Engineer: The target is a LexA family protein from Ralstonia syzygii, and the binder is an antibody Fv with a heavy and a light chain. Residues are numbered sequentially along each chain as shown.
Target sequence: MNQKSLPLAGERSACPSFTDKQGQYLAFIWAYHLINGRAPAERDMQRFFGVTAPSVHHMVLNLERDGLLRRQAGIARSIELLVDHNCLPVLQPTQTVITSVLRY
Starting heavy and light chains: VH: QVQLQQSAAELARPGASVKMSCKASGYTFAEHAMHWIKQRPGQGLEWIGYILLEYRFIEYNQKFRDKTTLTADKSSSTAYMQLSSLTSEDSAVYYCARNQPFIAGLAYWGQGTLVTVSA VL: QAVVTQESALTTSPGETVTLTCRSSTGAVTEDHQVNWVQEKPDHLFTGLIGGTSNRLPGVPARFSGSLIGDKAALTITGAQTEDEAIYFCALWEDGDLVFGGGTKLTVL
Every structure here is a computed model, and every effect on binding comes from a computed score of the interface; none of it has been measured in an experiment. The first variant carries two neighbouring substitutions in CDR-H3, heavy Pro101Leu and heavy Phe102Gly. How does it fare against the template, the starting design?

Analyst: Predicted binding is much weaker, so the template stays. In the template, heavy Phe102 lies against target Trp30, His33, Leu34 and Gly37, and its backbone hydrogen-bonds to the backbone of Leu34. Heavy Pro101 only grazes Leu34. The variant has no reliable modelled placement, so its new contacts can't be read. Glycine has no side chain to replace the lost ring, which probably hurts, though the pair doesn't separate the two effects.

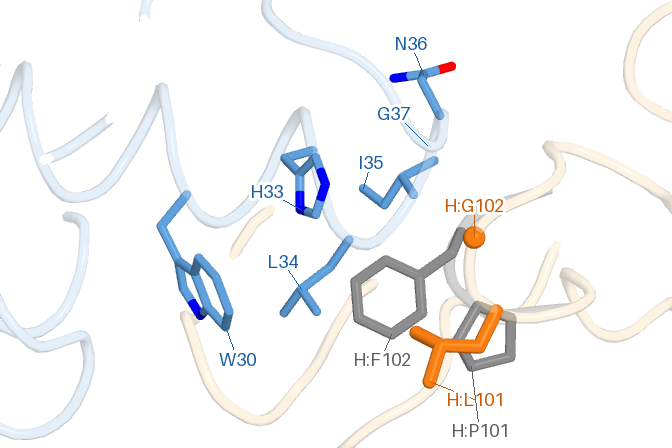
Heavy Phe102Gly and Pro101Leu near target Trp30, His33, Leu34, Ile35, Asn36 and Gly37, with old side chains gray, new ones orange and target residues blue. Each close-up shows one of several predicted models, with close polar atoms joined by dashes; only those that persist from model to model count as bonds in the text.

Engineer: Next, heavy Glu59Ala in CDR-H2 together with heavy Phe102Lys in CDR-H3?

Analyst: The predicted effect is strongly negative, and the template is kept. Heavy Glu59 rests against target Phe48, while Phe102 makes the contacts already described. Again the model can't place the variant dependably. Alanine shortens one contact and lysine puts a charge where an aromatic ring sat; the second change looks the more disruptive, but this variant alone can't show that.

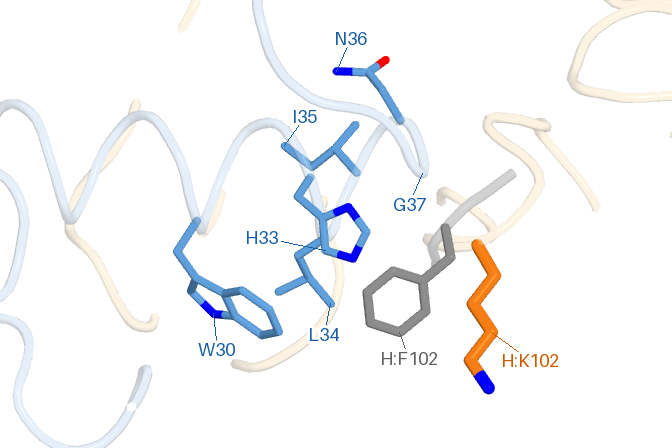
Heavy Phe102Lys, with the variant laid onto the earlier design's pose, near target Trp30, His33, Leu34, Ile35, Asn36 and Gly37.

Engineer: What about one substitution on each chain: heavy Asn99Pro in CDR-H3 and light Asp32Tyr in CDR-L1?

Analyst: A large predicted loss; the template doesn't change. The side chain of heavy Asn99 hydrogen-bonds to the backbone of target Ile35 and touches that residue. Light Asp32 forms salt bridges with target Arg38 and Arg77, and its backbone hydrogen-bonds to Arg38. No trustworthy pose emerges for the variant. Proline cannot replace the asparagine's polar side chain and tyrosine lacks the aspartate's charge, so either could contribute.

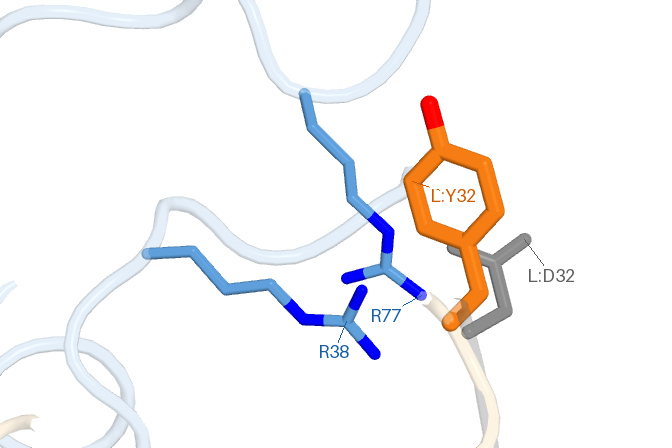
Light Asp32Tyr, with the variant laid onto the earlier design's pose, near target Arg38 and Arg77.

Engineer: Then heavy Leu53Arg in CDR-H2 with light Gly96Ile in CDR-L3?

Analyst: Predicted binding is far weaker, and the template stands. Both original residues sit at the edge, heavy Leu53 just reaching target Leu102 and light Gly96 just reaching Arg47. Neither replacement holds a steady contact, and heavy Glu59 loses Phe48. Perhaps the added bulk or charge disturbs the fit, but such small direct contacts don't fully explain so large a drop.

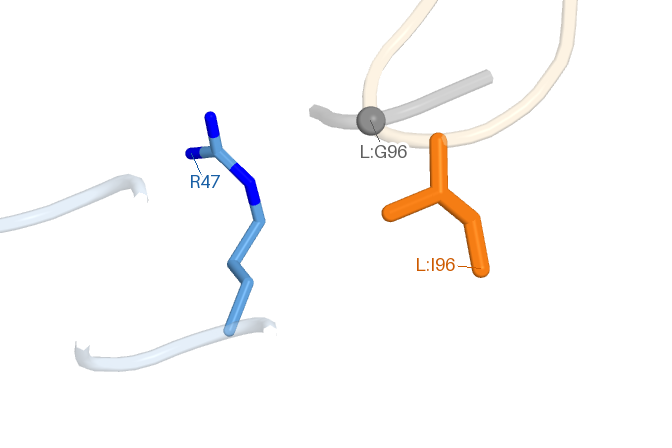
Light Gly96Ile near target Arg47.

Engineer: Consider heavy Glu54Lys in CDR-H2 and heavy Ala104Ser in CDR-H3.

Analyst: Predicted binding is improved, and this variant becomes the template. Heavy Lys54 makes only light contact with target Asn86, Val90 and Tyr104, where Glu54 touched Val90 alone. Heavy Ser104 still lies against target Asn36 and adds a hydrogen bond to it, although the backbone bond between residue 104 and Ile35 is no longer seen. Serine's small polar side chain plausibly suits Asn36, but the gain belongs to the pair.

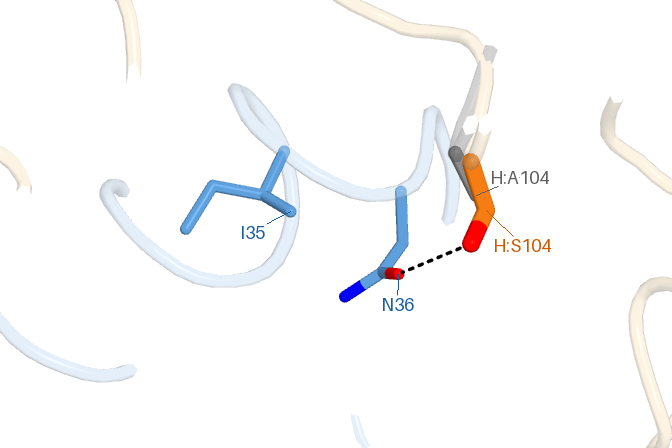
Heavy Ala104Ser near target Ile35 and Asn36.

Engineer: With serine now in the template, what do heavy Ser104Ala and light Gly96Ser do together?

Analyst: They bring a predicted loss, so both are dropped. Heavy Ala104 keeps its contact with target Asn36 but not the hydrogen bond. Light Ser96 touches Arg47 as slightly as glycine did, and light Asp32 loses its salt bridge with target Arg77. Less polar bonding is a reasonable explanation, with the share of each substitution unknown.

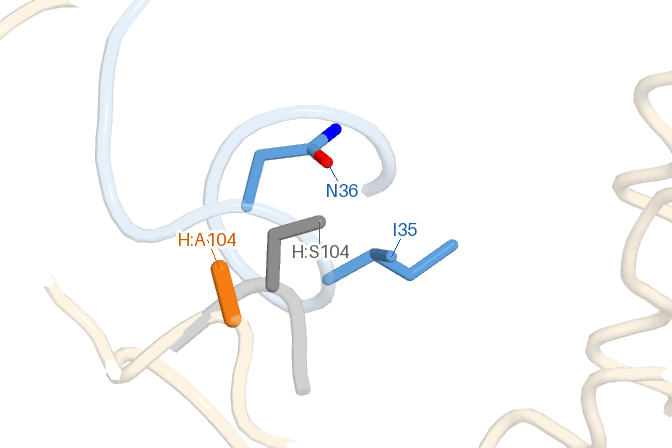
Heavy Ser104Ala near target Ile35 and Asn36.

Engineer: Heavy Asn99Asp, on its own?

Analyst: Predicted binding falls sharply, and the template keeps Asn99. This time one substitution accounts for the whole effect. Asn99 hydrogen-bonds through its side chain to the backbone of target Ile35; with aspartate, the model finds no dependable placement. The two side chains are similar in size, so the likely problem is the negative charge in place of a neutral amide.

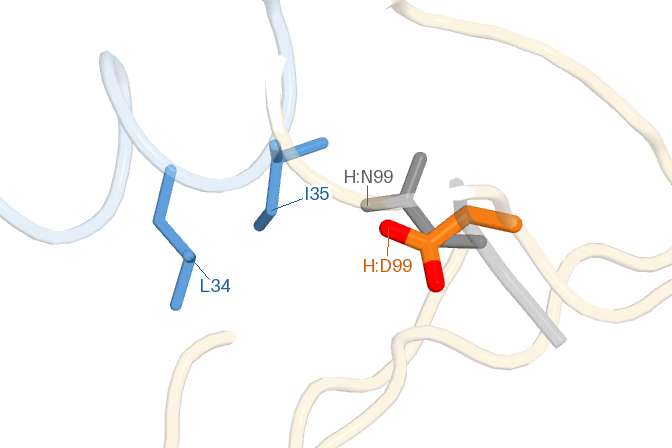
Heavy Asn99Asp near target Leu34 and Ile35.

Engineer: Now heavy Tyr55Met in CDR-H2 with heavy Asn99Val in CDR-H3?

Analyst: This is another large predicted loss, and the template remains. Heavy Tyr55 stacks against target Trp30 and hydrogen-bonds to it, and its backbone pairs with that of Leu91. The variant's pose is too uncertain to compare. Valine cannot supply asparagine's polar bond to Ile35, and methionine lacks tyrosine's ring and hydroxyl. Asn99 already proved sensitive alone, so the cost of Tyr55Met stays unknown.

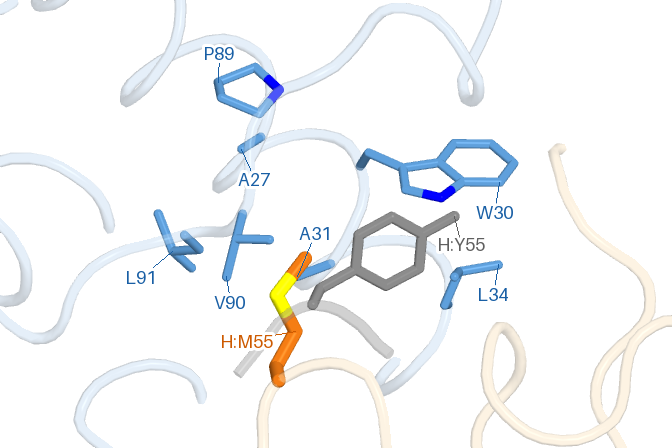
Heavy Tyr55Met near target Ala27, Trp30, Ala31, Leu34, Pro89, Val90 and Leu91.

Engineer: Heavy Phe102Lys came up earlier beside another substitution. What happens when it is made alone?

Analyst: Predicted binding is again much weaker, and Phe102 stays in the template. So this substitution is enough by itself to cause a large loss. The phenylalanine's contacts with target Trp30, His33, Leu34 and Gly37 have no readable counterpart in the variant. A charged, flexible lysine is probably a poor stand-in for a greasy ring in this largely nonpolar spot.

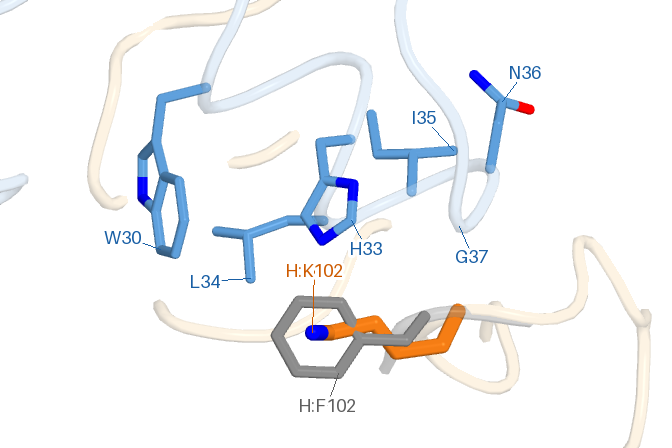
Heavy Phe102Lys near target Trp30, His33, Leu34, Ile35, Asn36 and Gly37.

Engineer: Heavy Ile51Asn in CDR-H2, paired with light Asp32Gly in CDR-L1?

Analyst: Predicted binding is essentially unchanged, so the template is retained. Heavy residue 51 has no steady contact with the target before or after. Light Gly32 keeps the backbone hydrogen bond to target Arg38 but loses the salt bridges to Arg38 and Arg77. The modelled pose also shifts, which may compensate; the contacts don't settle why losing the charge costs so little.

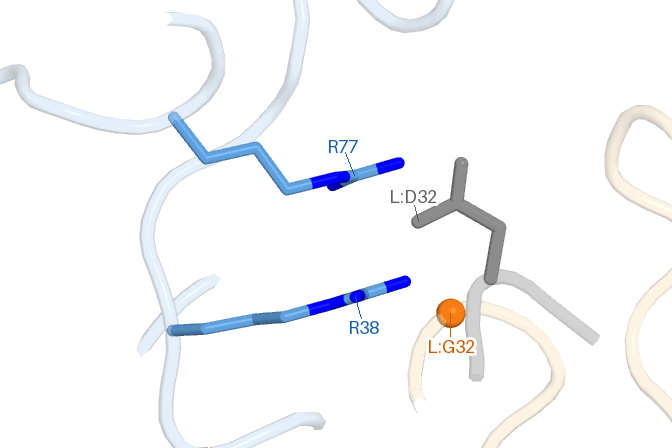
Light Asp32Gly near target Arg38 and Arg77.

Engineer: Two conservative swaps: heavy Ile58Met in CDR-H2 and heavy Ile103Leu in CDR-H3?

Analyst: No real change is predicted, and neither is adopted. Heavy Met58 reaches target Ile98 and Val101, where Ile58 only brushed Phe48. Heavy Leu103 touches Ile35 lightly, much as Ile103 did. Elsewhere, heavy Ser104 and light Glu31 gain backbone hydrogen bonds to Ile35 and Arg38, while light Asp32 and Gln34 lose theirs to Arg38 and Asn36. Gains and losses seem to offset each other.

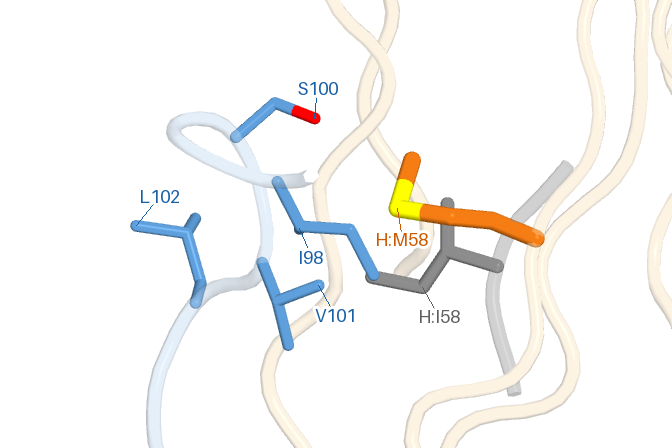
Heavy Ile58Met near target Ile98, Ser100, Val101 and Leu102.

Engineer: Heavy Tyr55His and heavy Glu59Gln, both in CDR-H2?

Analyst: The predicted effect is close to nil, and the template stays put. Heavy His55 still lies on target Trp30 and keeps the backbone bond to Leu91, losing only the side-chain hydrogen bond to Trp30. Heavy Gln59 still covers Phe48. Lys54 gains a hydrogen bond to Asn86, while light Gln34 loses one to the backbone of Asn36. Histidine is also aromatic, which may be why the Trp30 contact survives.

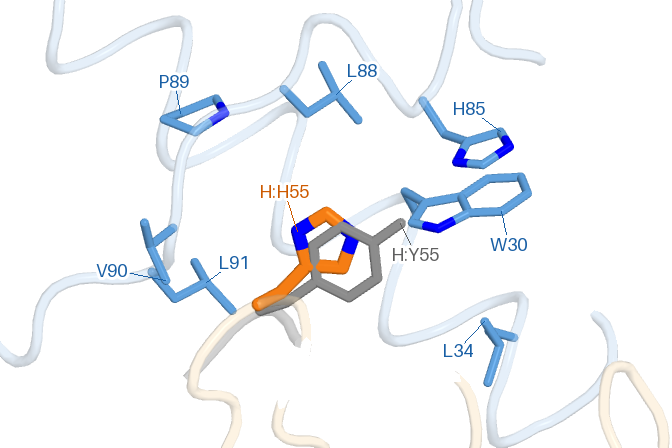
Heavy Tyr55His near target Trp30, Leu34, His85, Leu88, Pro89, Val90 and Leu91.

Engineer: And heavy Tyr55Arg with light Gly96Leu?

Analyst: Predicted binding is drastically reduced, and the template is unchanged. On paper the new side chains look busy: heavy Arg55 still touches target Trp30 and adds a hydrogen bond to the backbone of His85, while light Leu96 presses on Arg47. However, light Gln34 loses its hydrogen bonds to Asn36 and Arg38. Arginine's charge and leucine's bulk may both be unwelcome, but the contacts only partly explain the scale of the loss.

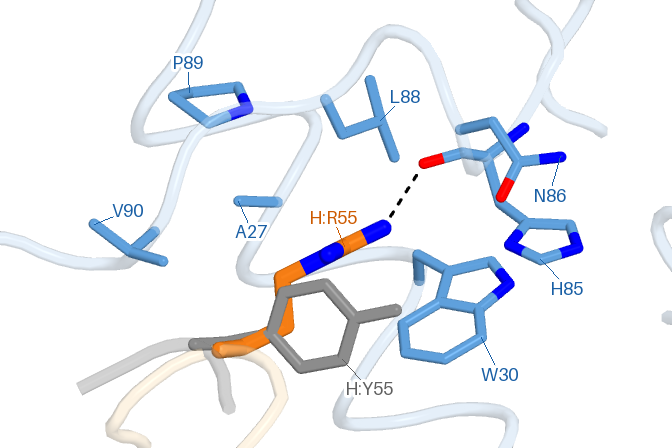
Heavy Tyr55Arg near target Ala27, Trp30, His85, Asn86, Leu88, Pro89 and Val90.

Engineer: A single substitution in CDR-H2: heavy Phe57Leu?

Analyst: It gives a predicted gain and becomes the new template. The contact list actually shrinks: Phe57 touches target Phe28, Ala31, Ile35, Phe48 and Leu91, whereas Leu57 is left with Phe48 and Leu91. In return, heavy Ser104 regains the backbone hydrogen bond with Ile35. A smaller greasy side chain may simply fit this pocket with less crowding.

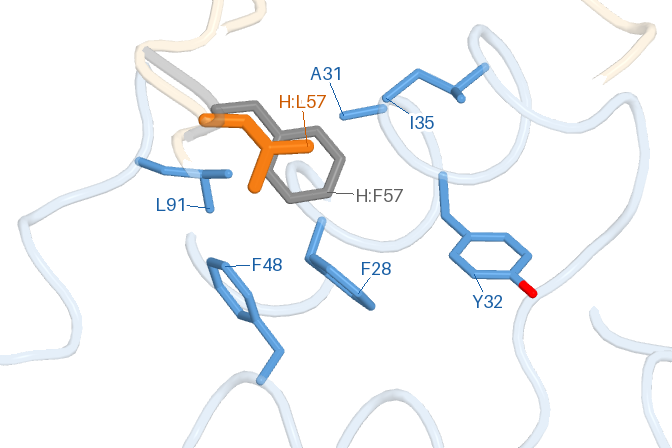
Heavy Phe57Leu near target Phe28, Ala31, Tyr32, Ile35, Phe48 and Leu91.

Engineer: From that template, heavy Leu52Glu in CDR-H2 and heavy Phe102Tyr in CDR-H3?

Analyst: Predicted binding is much weaker, so the template holds. Heavy Leu52 nestles against target Ala31, Leu34 and Ile35, all nonpolar, and the variant has no pose worth interpreting. Putting glutamate's negative charge into that greasy patch is a likely cause. Tyrosine keeps the ring at 102 and adds a hydroxyl, but its own effect can't be isolated here.

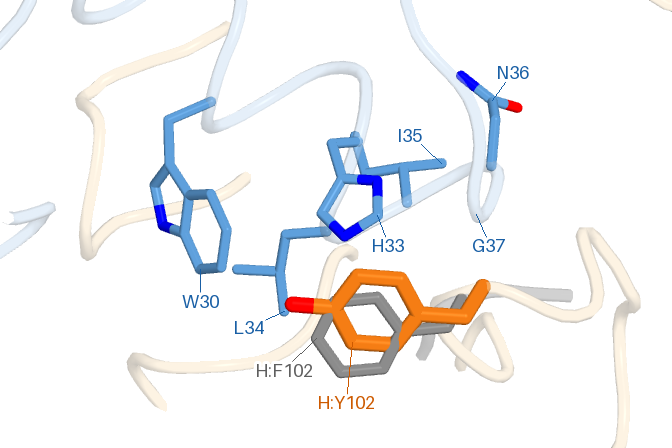
Heavy Phe102Tyr, with the variant laid onto the earlier design's pose, near target Trp30, His33, Leu34, Ile35, Asn36 and Gly37.

Engineer: Heavy Ser104Ala returns, this time alone and with Leu57 in place. Does it matter?

Analyst: Hardly: predicted binding stays about level, and the template keeps serine. Ala104 still touches target Asn36, but the hydrogen bond to Asn36 and the backbone bond to Ile35 both disappear. Those bonds therefore seem to add little in this setting. The small size that serine and alanine share may matter more than the hydroxyl.

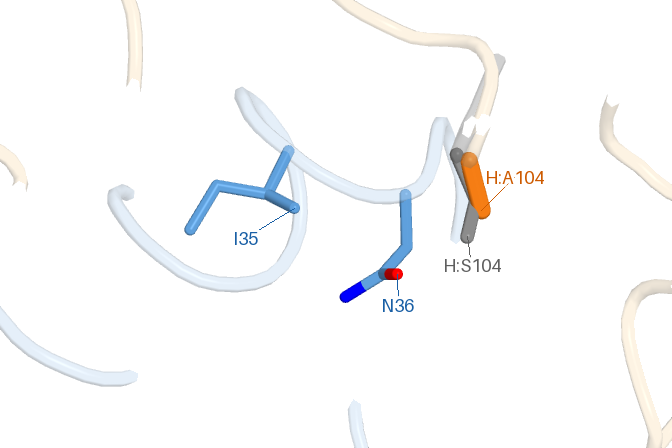
Heavy Ser104Ala near target Ile35 and Asn36.

Engineer: Heavy Arg56Asn in CDR-H2 with heavy Pro101Gln in CDR-H3?

Analyst: Predicted binding is stronger, and the variant takes over as the template. Arg56 lay against target Val90; Asn56 instead hydrogen-bonds through its side chain to the backbone of Leu91. Gln101 settles against Leu34, which Pro101 only skimmed. Phe102 gives up its contact with Trp30. A short, neutral polar side chain seems well suited beside Leu91's backbone, though the credit is shared.

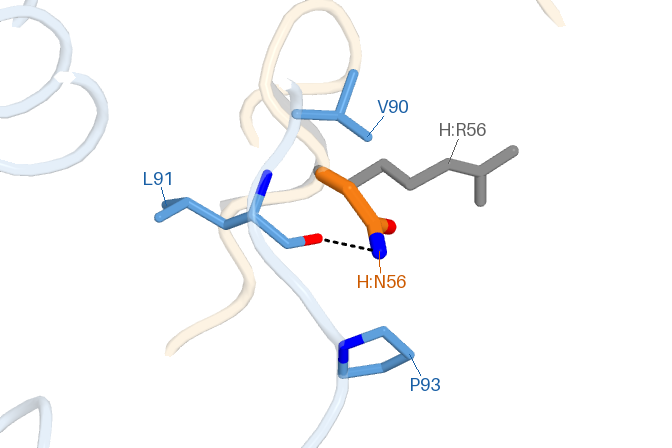
Heavy Arg56Asn near target Val90, Leu91 and Pro93.

Engineer: Building on that, heavy Asn56Asp and heavy Ser104Arg?

Analyst: A severe predicted loss, so the template survives. Heavy Asp56 loses the hydrogen bond to Leu91's backbone and sits against target Val90. Heavy Arg104 keeps the bonds to Ile35 and Asn36 and even touches Ile35 as well. Yet light Gln34 loses its contact with Asn36, and light Asp95 its salt bridge with Arg47. A long, charged arginine in a tight spot may push the light chain away, but Asp56 could share the blame.

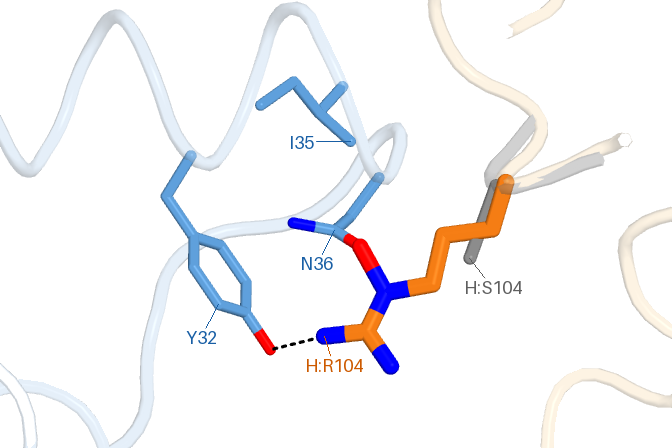
Heavy Ser104Arg near target Tyr32, Ile35 and Asn36.

Engineer: Which design is best overall, and how does it compare with the start?

Analyst: The best is the variant that brought in heavy Asn56 and Gln101, on top of Lys54, Ser104 and Leu57. Its predicted binding is far stronger than that of the starting design.
Final heavy and light chains: VH: QVQLQQSAAELARPGASVKMSCKASGYTFAEHAMHWIKQRPGQGLEWIGYILLKYNLIEYNQKFRDKTTLTADKSSSTAYMQLSSLTSEDSAVYYCARNQQFISGLAYWGQGTLVTVSA VL: QAVVTQESALTTSPGETVTLTCRSSTGAVTEDHQVNWVQEKPDHLFTGLIGGTSNRLPGVPARFSGSLIGDKAALTITGAQTEDEAIYFCALWEDGDLVFGGGTKLTVL

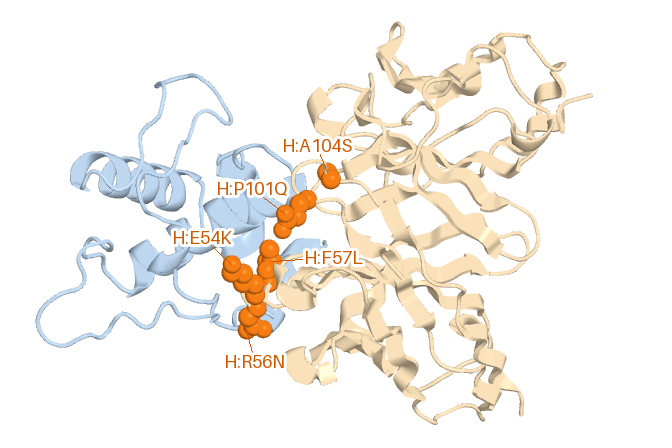
The whole final complex, with the target pale blue, the binder pale orange, and the side chains that differ from the start shown as orange spheres.

Engineer: So what does this target want from a binder?

Analyst: The predictions favor a mostly nonpolar heavy-chain core around target Trp30, Ala31, Leu34, Ile35, Phe48 and Leu91, with polar contacts at its rim.

In CDR-H3, keep Asn99: proline, aspartate and valine all accompany large predicted losses, and aspartate does so alone. Keep Phe102 too; lysine alone is very costly, while glycine and tyrosine were seen only in losing pairs. Position 104 favors a small residue. Serine and alanine come out level in the later template, and arginine appears only in a poor pair.

In CDR-H2, leucine at 57 is the clearest single gain. Leucine at 52 looks worth keeping, and glutamate there is a doubtful choice. Position 55 appears to favor an aromatic side chain, since histidine is tolerated beside Glu59Gln, while methionine and arginine occur only in losing pairs. Asparagine at 56 and glutamine at 101 are favored together, not proven separately.

On the light chain, acidic Asp32 and Asp95 face target arginines 38, 43, 47 and 77. That pairing makes sense, yet glycine at 32 costs nothing noticeable beside Ile51Asn, so Asp32 may be dispensable. Gly96 is best left alone: serine, isoleucine and leucine all appear in losing pairs, though never in isolation.

Above all, the predictions advise against placing charge in the nonpolar core, and against judging a substitution by its number of contacts: Phe57Leu gains while touching fewer residues, and Tyr55Arg with Gly96Leu loses despite new ones.